Student: A phenylalanine on one of the target's helices sits in the middle of this site, with the binder's third helix lying against it. The target is a putative restriction endonuclease domain-containing protein from Streptomyces, possibly just one domain of it, and the binder is a 69-residue minibinder.

Target: MIPAPGAKHQRASSRLWHVLDAAAEAAGAPVEVLKTVNVVLPEGLFIPDIAVVDARTVDEDPVACEAEAVLLVVVVSSPASRRIDRLFKPPFYADGGIEHLWRLELEPVPALIVSQLENGRYMERTVAEEGRMTLIEKPFPVEADPAALVRRKR

Starting binder: RERIFRQMKDDALRHVAENVGEEYVAEAEEIFSAAVARGLRRGLSPEEMAELMREMLDAIEEYAREQAQ

In silico complex, binder last:
């Protein structure tokens, strides 16, 4: 087990979870938005920060979700973890056939990189930049502003 | 070739435990094991695997350094 993520990481992931959960509900998508669930990939078990999973699979209460049931994984990156999250993890998720991969970069400027699997590789479709709401249409309509995900409360 | 790749992984994990921090071994093992499995499936040469392992190890060290700050 790696050291637990710091509070800024957890704040951002929790806020993105809330955005995804609300959007899935509004779209009537038959999914559950889960945090820190085991995902079975061809090369081993991985624990993304967020996984959007077929609701019927969740109802079976598995200890680990098969990749086929996962529509989207989200990885929340600090500057320190960026190389691992950007370069080394995506091929493993792609090998599992997971259609959507999002990376939320927290610093120096928050950004949400939205990718979709195509021909065994993730292709960036949208980059949501701080300061405005960006509509992401798949796997279901989601509006997000990365600044809101990292904003300090005063 | 499988034995060589597993030895590379074991050596890298030992390096993490001894020089980076025992608390990072579990994540490193996850990533290194997955990389070995993938490299074997894709037919990487020992030289290609060694370079990949070095890059991953360097990334783990960077991550650990930032967490310690």
């Amino acid at each position: 087990m790696i050291p637990a993520p710091g509070a800024k990481h957890q704040r951002a992931s929790s806020r993105l979870w809330h955005v995804l959960d609300a959007a899935a509900e509004a779209a009537g998508a038959p999914v559950e938005v889960l945090k820190t669930v085991n995902v079975v990939l061809p090369e081993g078990l991985f624990i993304p920060d967020i996984a959007v999973v077929d609701a019927r699979t969740v109802d079976e209460d598995p200890v680990a979700c098969e990749a086929e049931a996962v529509l989207l994984v989200v990885v929340v990156s600090s500057p320190a973890s960026r190389r691992i999250d950007r370069l080394f993890k995506p091929p493993f998720y792609a090998d599992g056939g997971i259609e959507h991969l999002w990376r939320l970069e927290l610093e120096p400027v928050p950004a949400l990189i939205v990718s979709q699997l195509e021909n065994g590789r993730y292709m960036e479709r949208t980059v949501a930049e701080e300061g405005r709401m960006t509509l992401i249409e798949k796997p279901f309509p989601v509006e997000a502003d990365p600044a809101a995900l990292v904003r300090r409360k005063r | 070739r499988e034995r060589i790749f597993r030895q590379m992984k074991d050596d890298a994990l030992r390096h993490v435990a001894e020089n980076v921090g025992e608390e990072y071994v579990a994540e490193a093992e996850e990533i290194f094991s997955a990389a070995v499995a993938r490299g074997l499936r894709r037919g990487l040469s020992p030289e290609e695997m060694a370079e990949l392992m070095r890059e991953m190890l360097d990334a783990i060290e960077e991550y650990a350094r930032e967490q310690a700050q």

Tutor: That is the target's F88. The binder's helix 3 also covers target A80, S81, R83 and I84, while helix 2 runs from the target's N-terminus past F46 and F92 to the acidic E43 and D95. All structures and binding effects here are computed, not measured. Each mutant is compared with the template, the best design so far.

Student: What does E23→D do to the binder?

Tutor: Predicted binding is unchanged. E23, in helix 2, rests against target P3, and the shorter aspartate only grazes M1, I2 and P3. Binder D58 also loses its salt bridge to target R83. Neither contact seems essential, and the starting design remains the template.

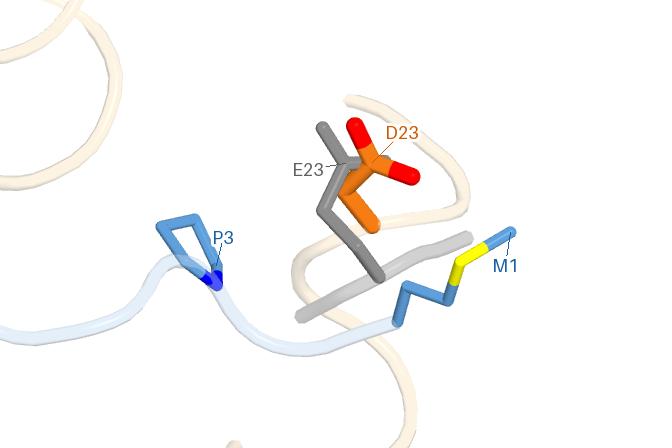
E23→D with target M1 and P3, showing the old side chain in gray, the new in orange and the target's residues in blue. These views use one predicted model apiece and draw its polar contacts as dashes; the text counts only contacts that most of the models share.

Student: And D58→E?

Tutor: It makes no difference to predicted binding. Both acids form a salt bridge from helix 3 to target R83, so the extra methylene has no evident benefit. D58 stays.

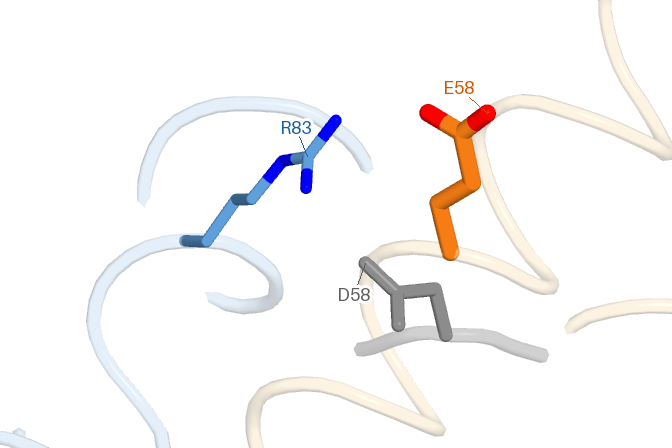
D58→E beside target R83.

Student: What about E55→D?

Tutor: Predicted binding holds level. The shorter acid still lies against target F88 from helix 3. Binder Y24 leaves target P3 and the D58 salt bridge opens, without apparent cost. The template keeps E55.

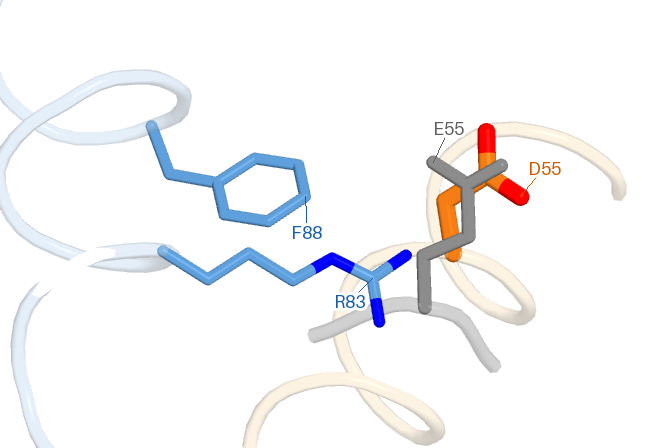
E55→D with target R83 and F88.

Student: How does Y24→E/A35→V fare?

Tutor: Predicted binding is unchanged, so neither is kept. In helix 2, Y24 leans on target P3, whereas glutamate merely brushes I2. Valine turns A35's faint contact with target F92 into real packing. Meanwhile binder A34 loses target E43, L52 loses F88 and D58 loses R83. Gains and losses may cancel.

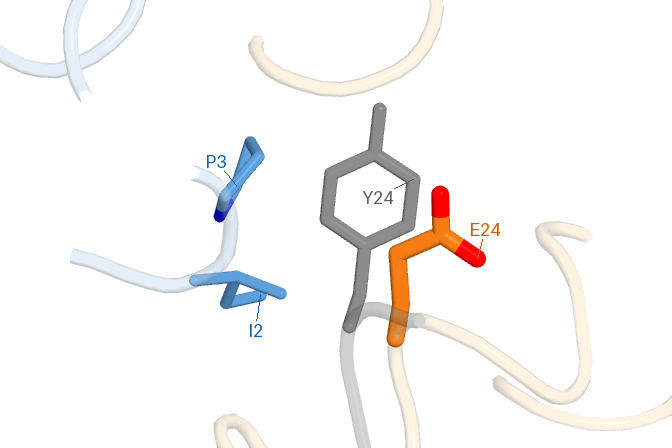
Y24→E near target I2 and P3.

Student: And A35→F?

Tutor: Predicted binding is reduced, and the mutant is dropped. It has no reliable docked position, so there are no new contacts to read. Since alanine and valine both fit beside target F92, a phenyl ring may be too large.

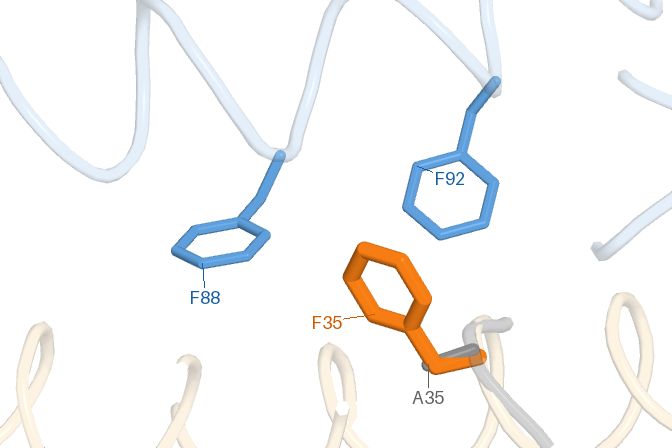
A35→F with target F88 and F92.

Student: What happens with Q67→E?

Tutor: Predicted binding is improved, and this becomes the template. Q67, at the end of helix 3, has no lasting contact with the target, and glutamate only skims target A80. The contacts do not explain the gain.

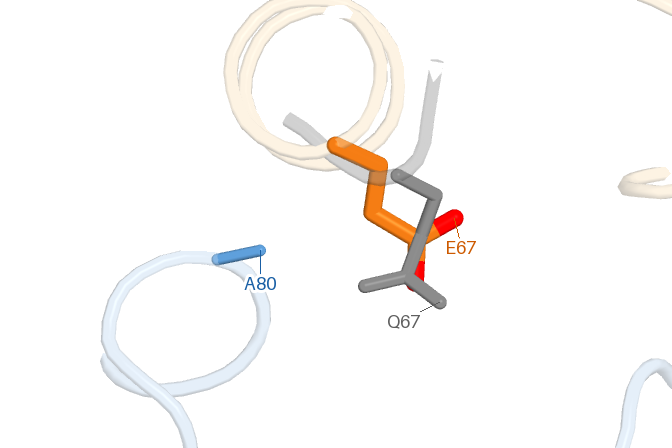
Q67→E near target A80.

Student: How about R38→F?

Tutor: That reduces predicted binding, so R38 stays. From helix 2, the arginine lies along target E43, F92 and D95 and forms a salt bridge with D95. Phenylalanine covers those residues and P91, while binder R41 gains target P42 and M56 gains F92. The added packing apparently cannot replace a positive charge among acids.

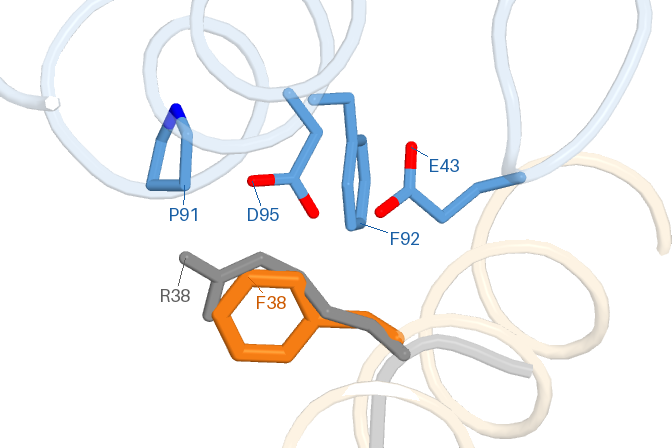
R38→F among target E43, P91, F92 and D95.

Student: And R41→E?

Tutor: Predicted binding is reduced, and the template stands. R41, a turn further along helix 2, forms salt bridges with target E43 and D95. Glutamate makes no stable contact, probably because those acids repel it.

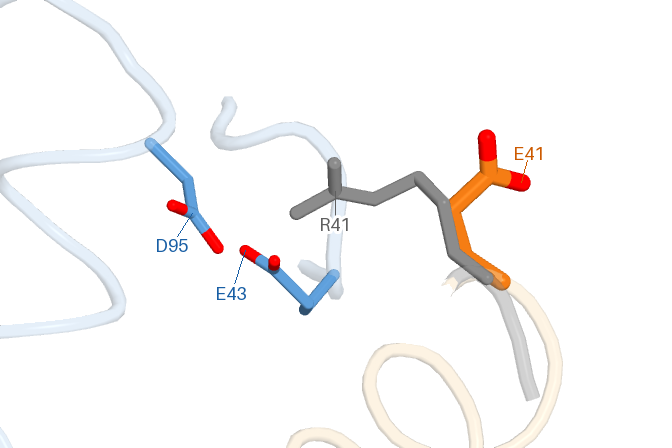
R41→E with target E43 and D95.

Student: What does E27→L do?

Tutor: It leaves predicted binding where it was. In this template, helix 2's E27 just grazes target I84 and K89, and leucine just grazes I2. Binder I31 gains target I84 and F88, and R41 gains P42, but E55 and A59 lose F88. The contacts shift without net benefit, so E27 remains.

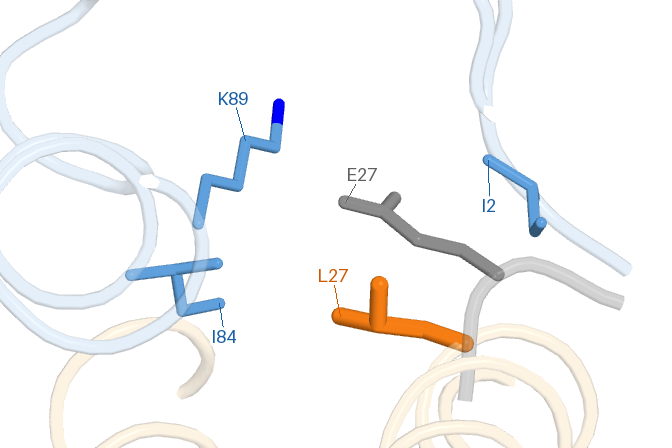
E27→L with target I2, I84 and K89.

Student: What about A37→L/E66→I?

Tutor: Predicted binding is greatly improved, making this the new template. In helix 2, leucine meets target E43 as alanine did, with more hydrocarbon to lay along it. In helix 3, E66 touches target A80 and hydrogen-bonds to its backbone. Isoleucine gives up that bond but packs against both P79 and A80, and binder E67 settles onto A80. A nonpolar side chain plausibly suits proline and alanine, though the two mutations arrive together and neither can take sole credit.

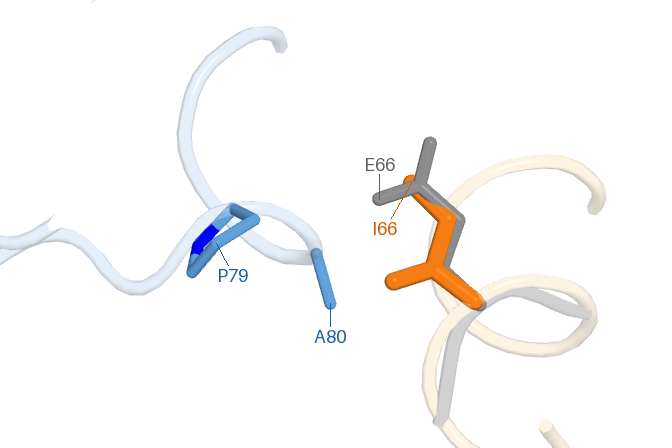
E66→I beside target P79 and A80.

Student: And R38→N/L52→N?

Tutor: Predicted binding is sharply reduced, and the pair is discarded. In the template, R38 spans target E43, P91 and F92 and pairs with D95, while helix 3's L52 contacts F88. The mutant has no dependable placement. Short, neutral, polar asparagines presumably supply neither the charge nor the nonpolar surface, but their shares of the loss cannot be separated.

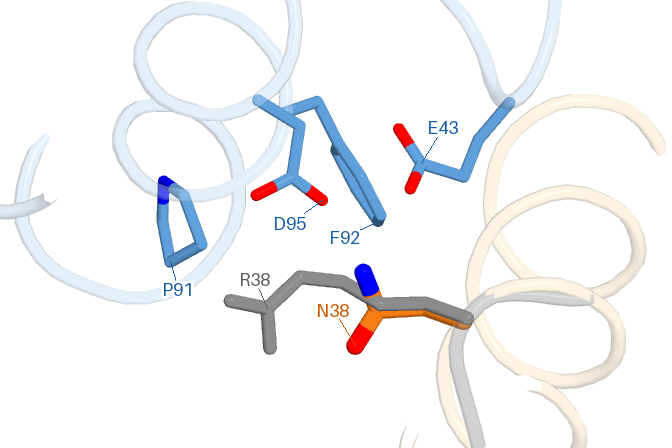
R38→N, with the mutant laid onto the earlier design's pose, near target E43, P91, F92 and D95.

Student: How does A34→M do?

Tutor: There is a large reduction in predicted binding, so alanine stays. Both side chains sit on helix 2 against target E43, F46 and F92. With methionine, binder I31 gains target F88, but L52 and E55 lose it and Y24 loses P3. In this template, the extra bulk may shift how the binder sits.

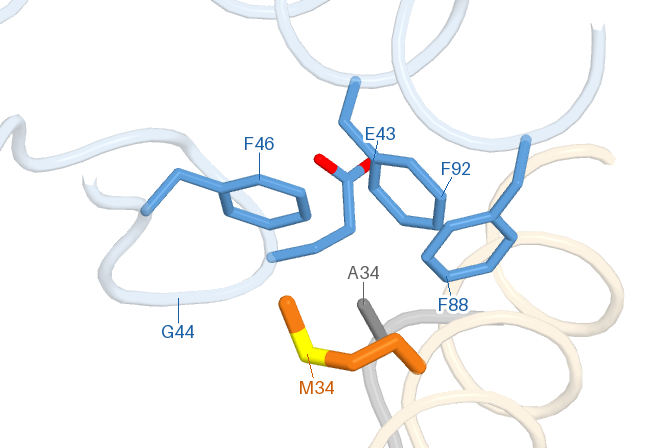
A34→M with target E43, G44, F46, F88 and F92.

Student: What about I31→F?

Tutor: This improves predicted binding and is carried forward. In the template, helix 2's I31 hardly reaches target I84 and F92. Phenylalanine packs against both, as well as F46 and K89. The ring seems to fill a largely hydrophobic space that isoleucine leaves open.

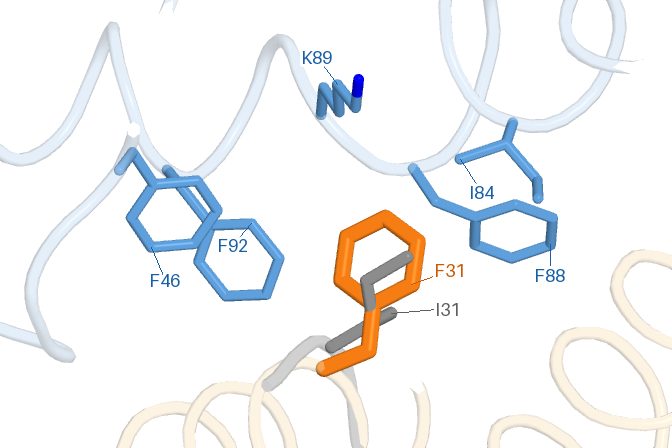
I31→F among target F46, I84, F88, K89 and F92.

Student: And L37→K?

Tutor: Predicted binding is unchanged, and L37 stays. Lysine lies against target E43 as leucine does, without forming a salt bridge. Its methylenes may offer similar packing, so this position need not be strictly hydrophobic.

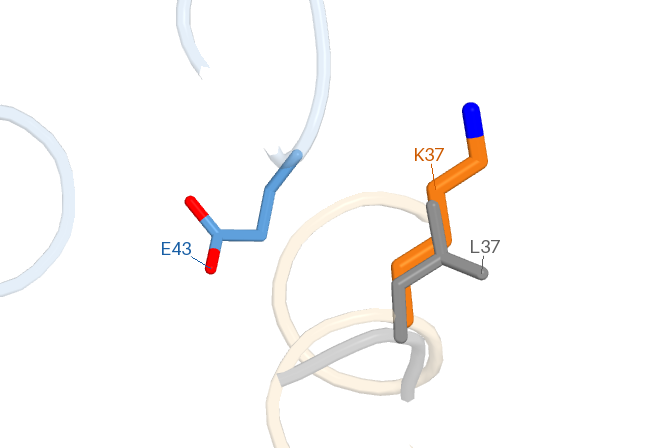
L37→K beside target E43.

Student: What comes of E30→Q/A34→M?

Tutor: Predicted binding is level with the template, which stays as it is. Helix 2's E30 has no persistent target contact, but glutamine hydrogen-bonds to the backbone of target L45 and touches F46. Methionine keeps alanine's neighbors and adds G44. Its earlier penalty is absent, so the effect depends on context: Q30 may compensate, or F31 may help accommodate it.

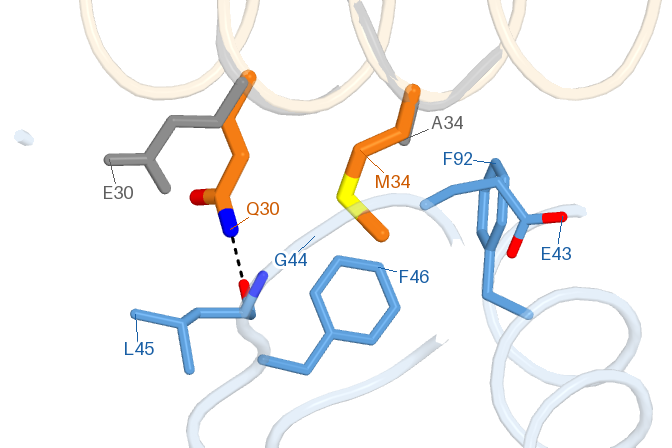
E30→Q/A34→M with target E43, G44, L45, F46 and F92.

Student: And E23→M/A34→Y?

Tutor: Predicted binding is reduced, and neither is adopted. Position 23 only brushes the target's N-terminus either way. Tyrosine retains alanine's contacts, adds target G44 and hydrogen-bonds to the L45 backbone, but binder L37 comes off target E43. Crowding by the ring is a plausible cause, though this pair does not isolate it.

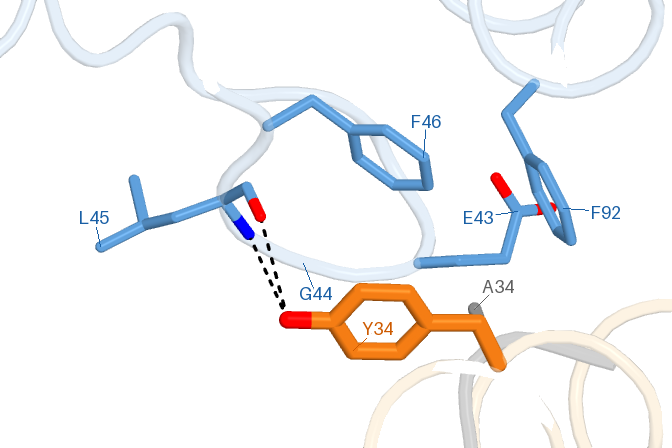
A34→Y with target E43, G44, L45, F46 and F92.

Student: What does M56→F do?

Tutor: It reduces predicted binding, so M56 is retained. Both side chains meet target F88 from helix 3, but with phenylalanine, binder L52 loses its own contact there. Flexible methionine may share that surface more easily than a rigid ring.

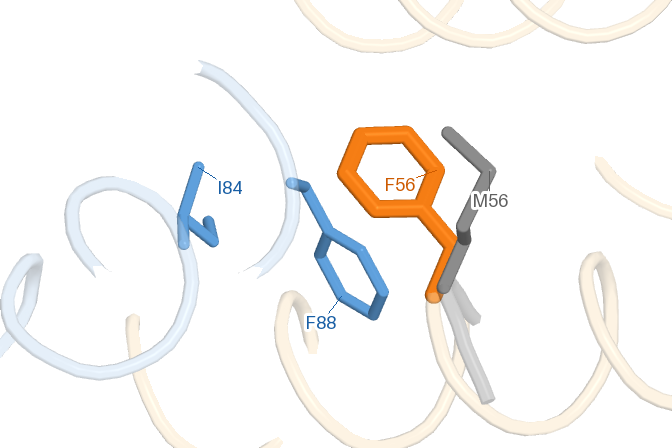
M56→F near target I84 and F88.

Student: Which design comes out best overall?

Tutor: The one carrying I31→F/A37→L/E66→I/Q67→E. Its predicted binding is greatly improved over the start, and its interface is modelled with confidence.

Its sequence is: RERIFRQMKDDALRHVAENVGEEYVAEAEEFFSAAVLRGLRRGLSPEEMAELMREMLDAIEEYARIEAQ

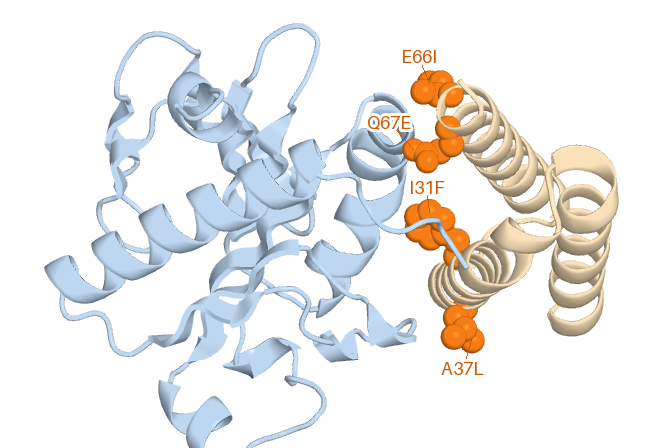
The whole final complex, with the target in pale blue, the binder in pale orange and side chains that differ from the start as orange spheres.

Student: So what does this target want from a binder?

Tutor: The predictions favor a hydrophobic center with positive charge beside it. An aromatic ring at binder position 31 reaches target F46, I84, K89 and F92. Binder L52, E55, M56 and A59 surround target F88, with methionine preferred to phenylalanine at 56. Arginines at 38 and 41 suit the target's acidic E43 and D95.

Further along, the best design places I66 on target P79 and A80, a gain seen only together with L37, where lysine also serves. Binder E62 pairs with target R83 and Y63 covers A80, S81 and I84, though neither is varied here. Glutamate is favored over glutamine at 67 for unclear reasons, while the substitutions at 23, 24, 27, 55 and 58 offer no advantage.

The predictions argue against removing the positive charge at 38, reversing it at 41, or putting phenylalanine at 35 or 56. Alanine is the safest choice at 34, where larger side chains add contacts but at best leave predicted binding unchanged.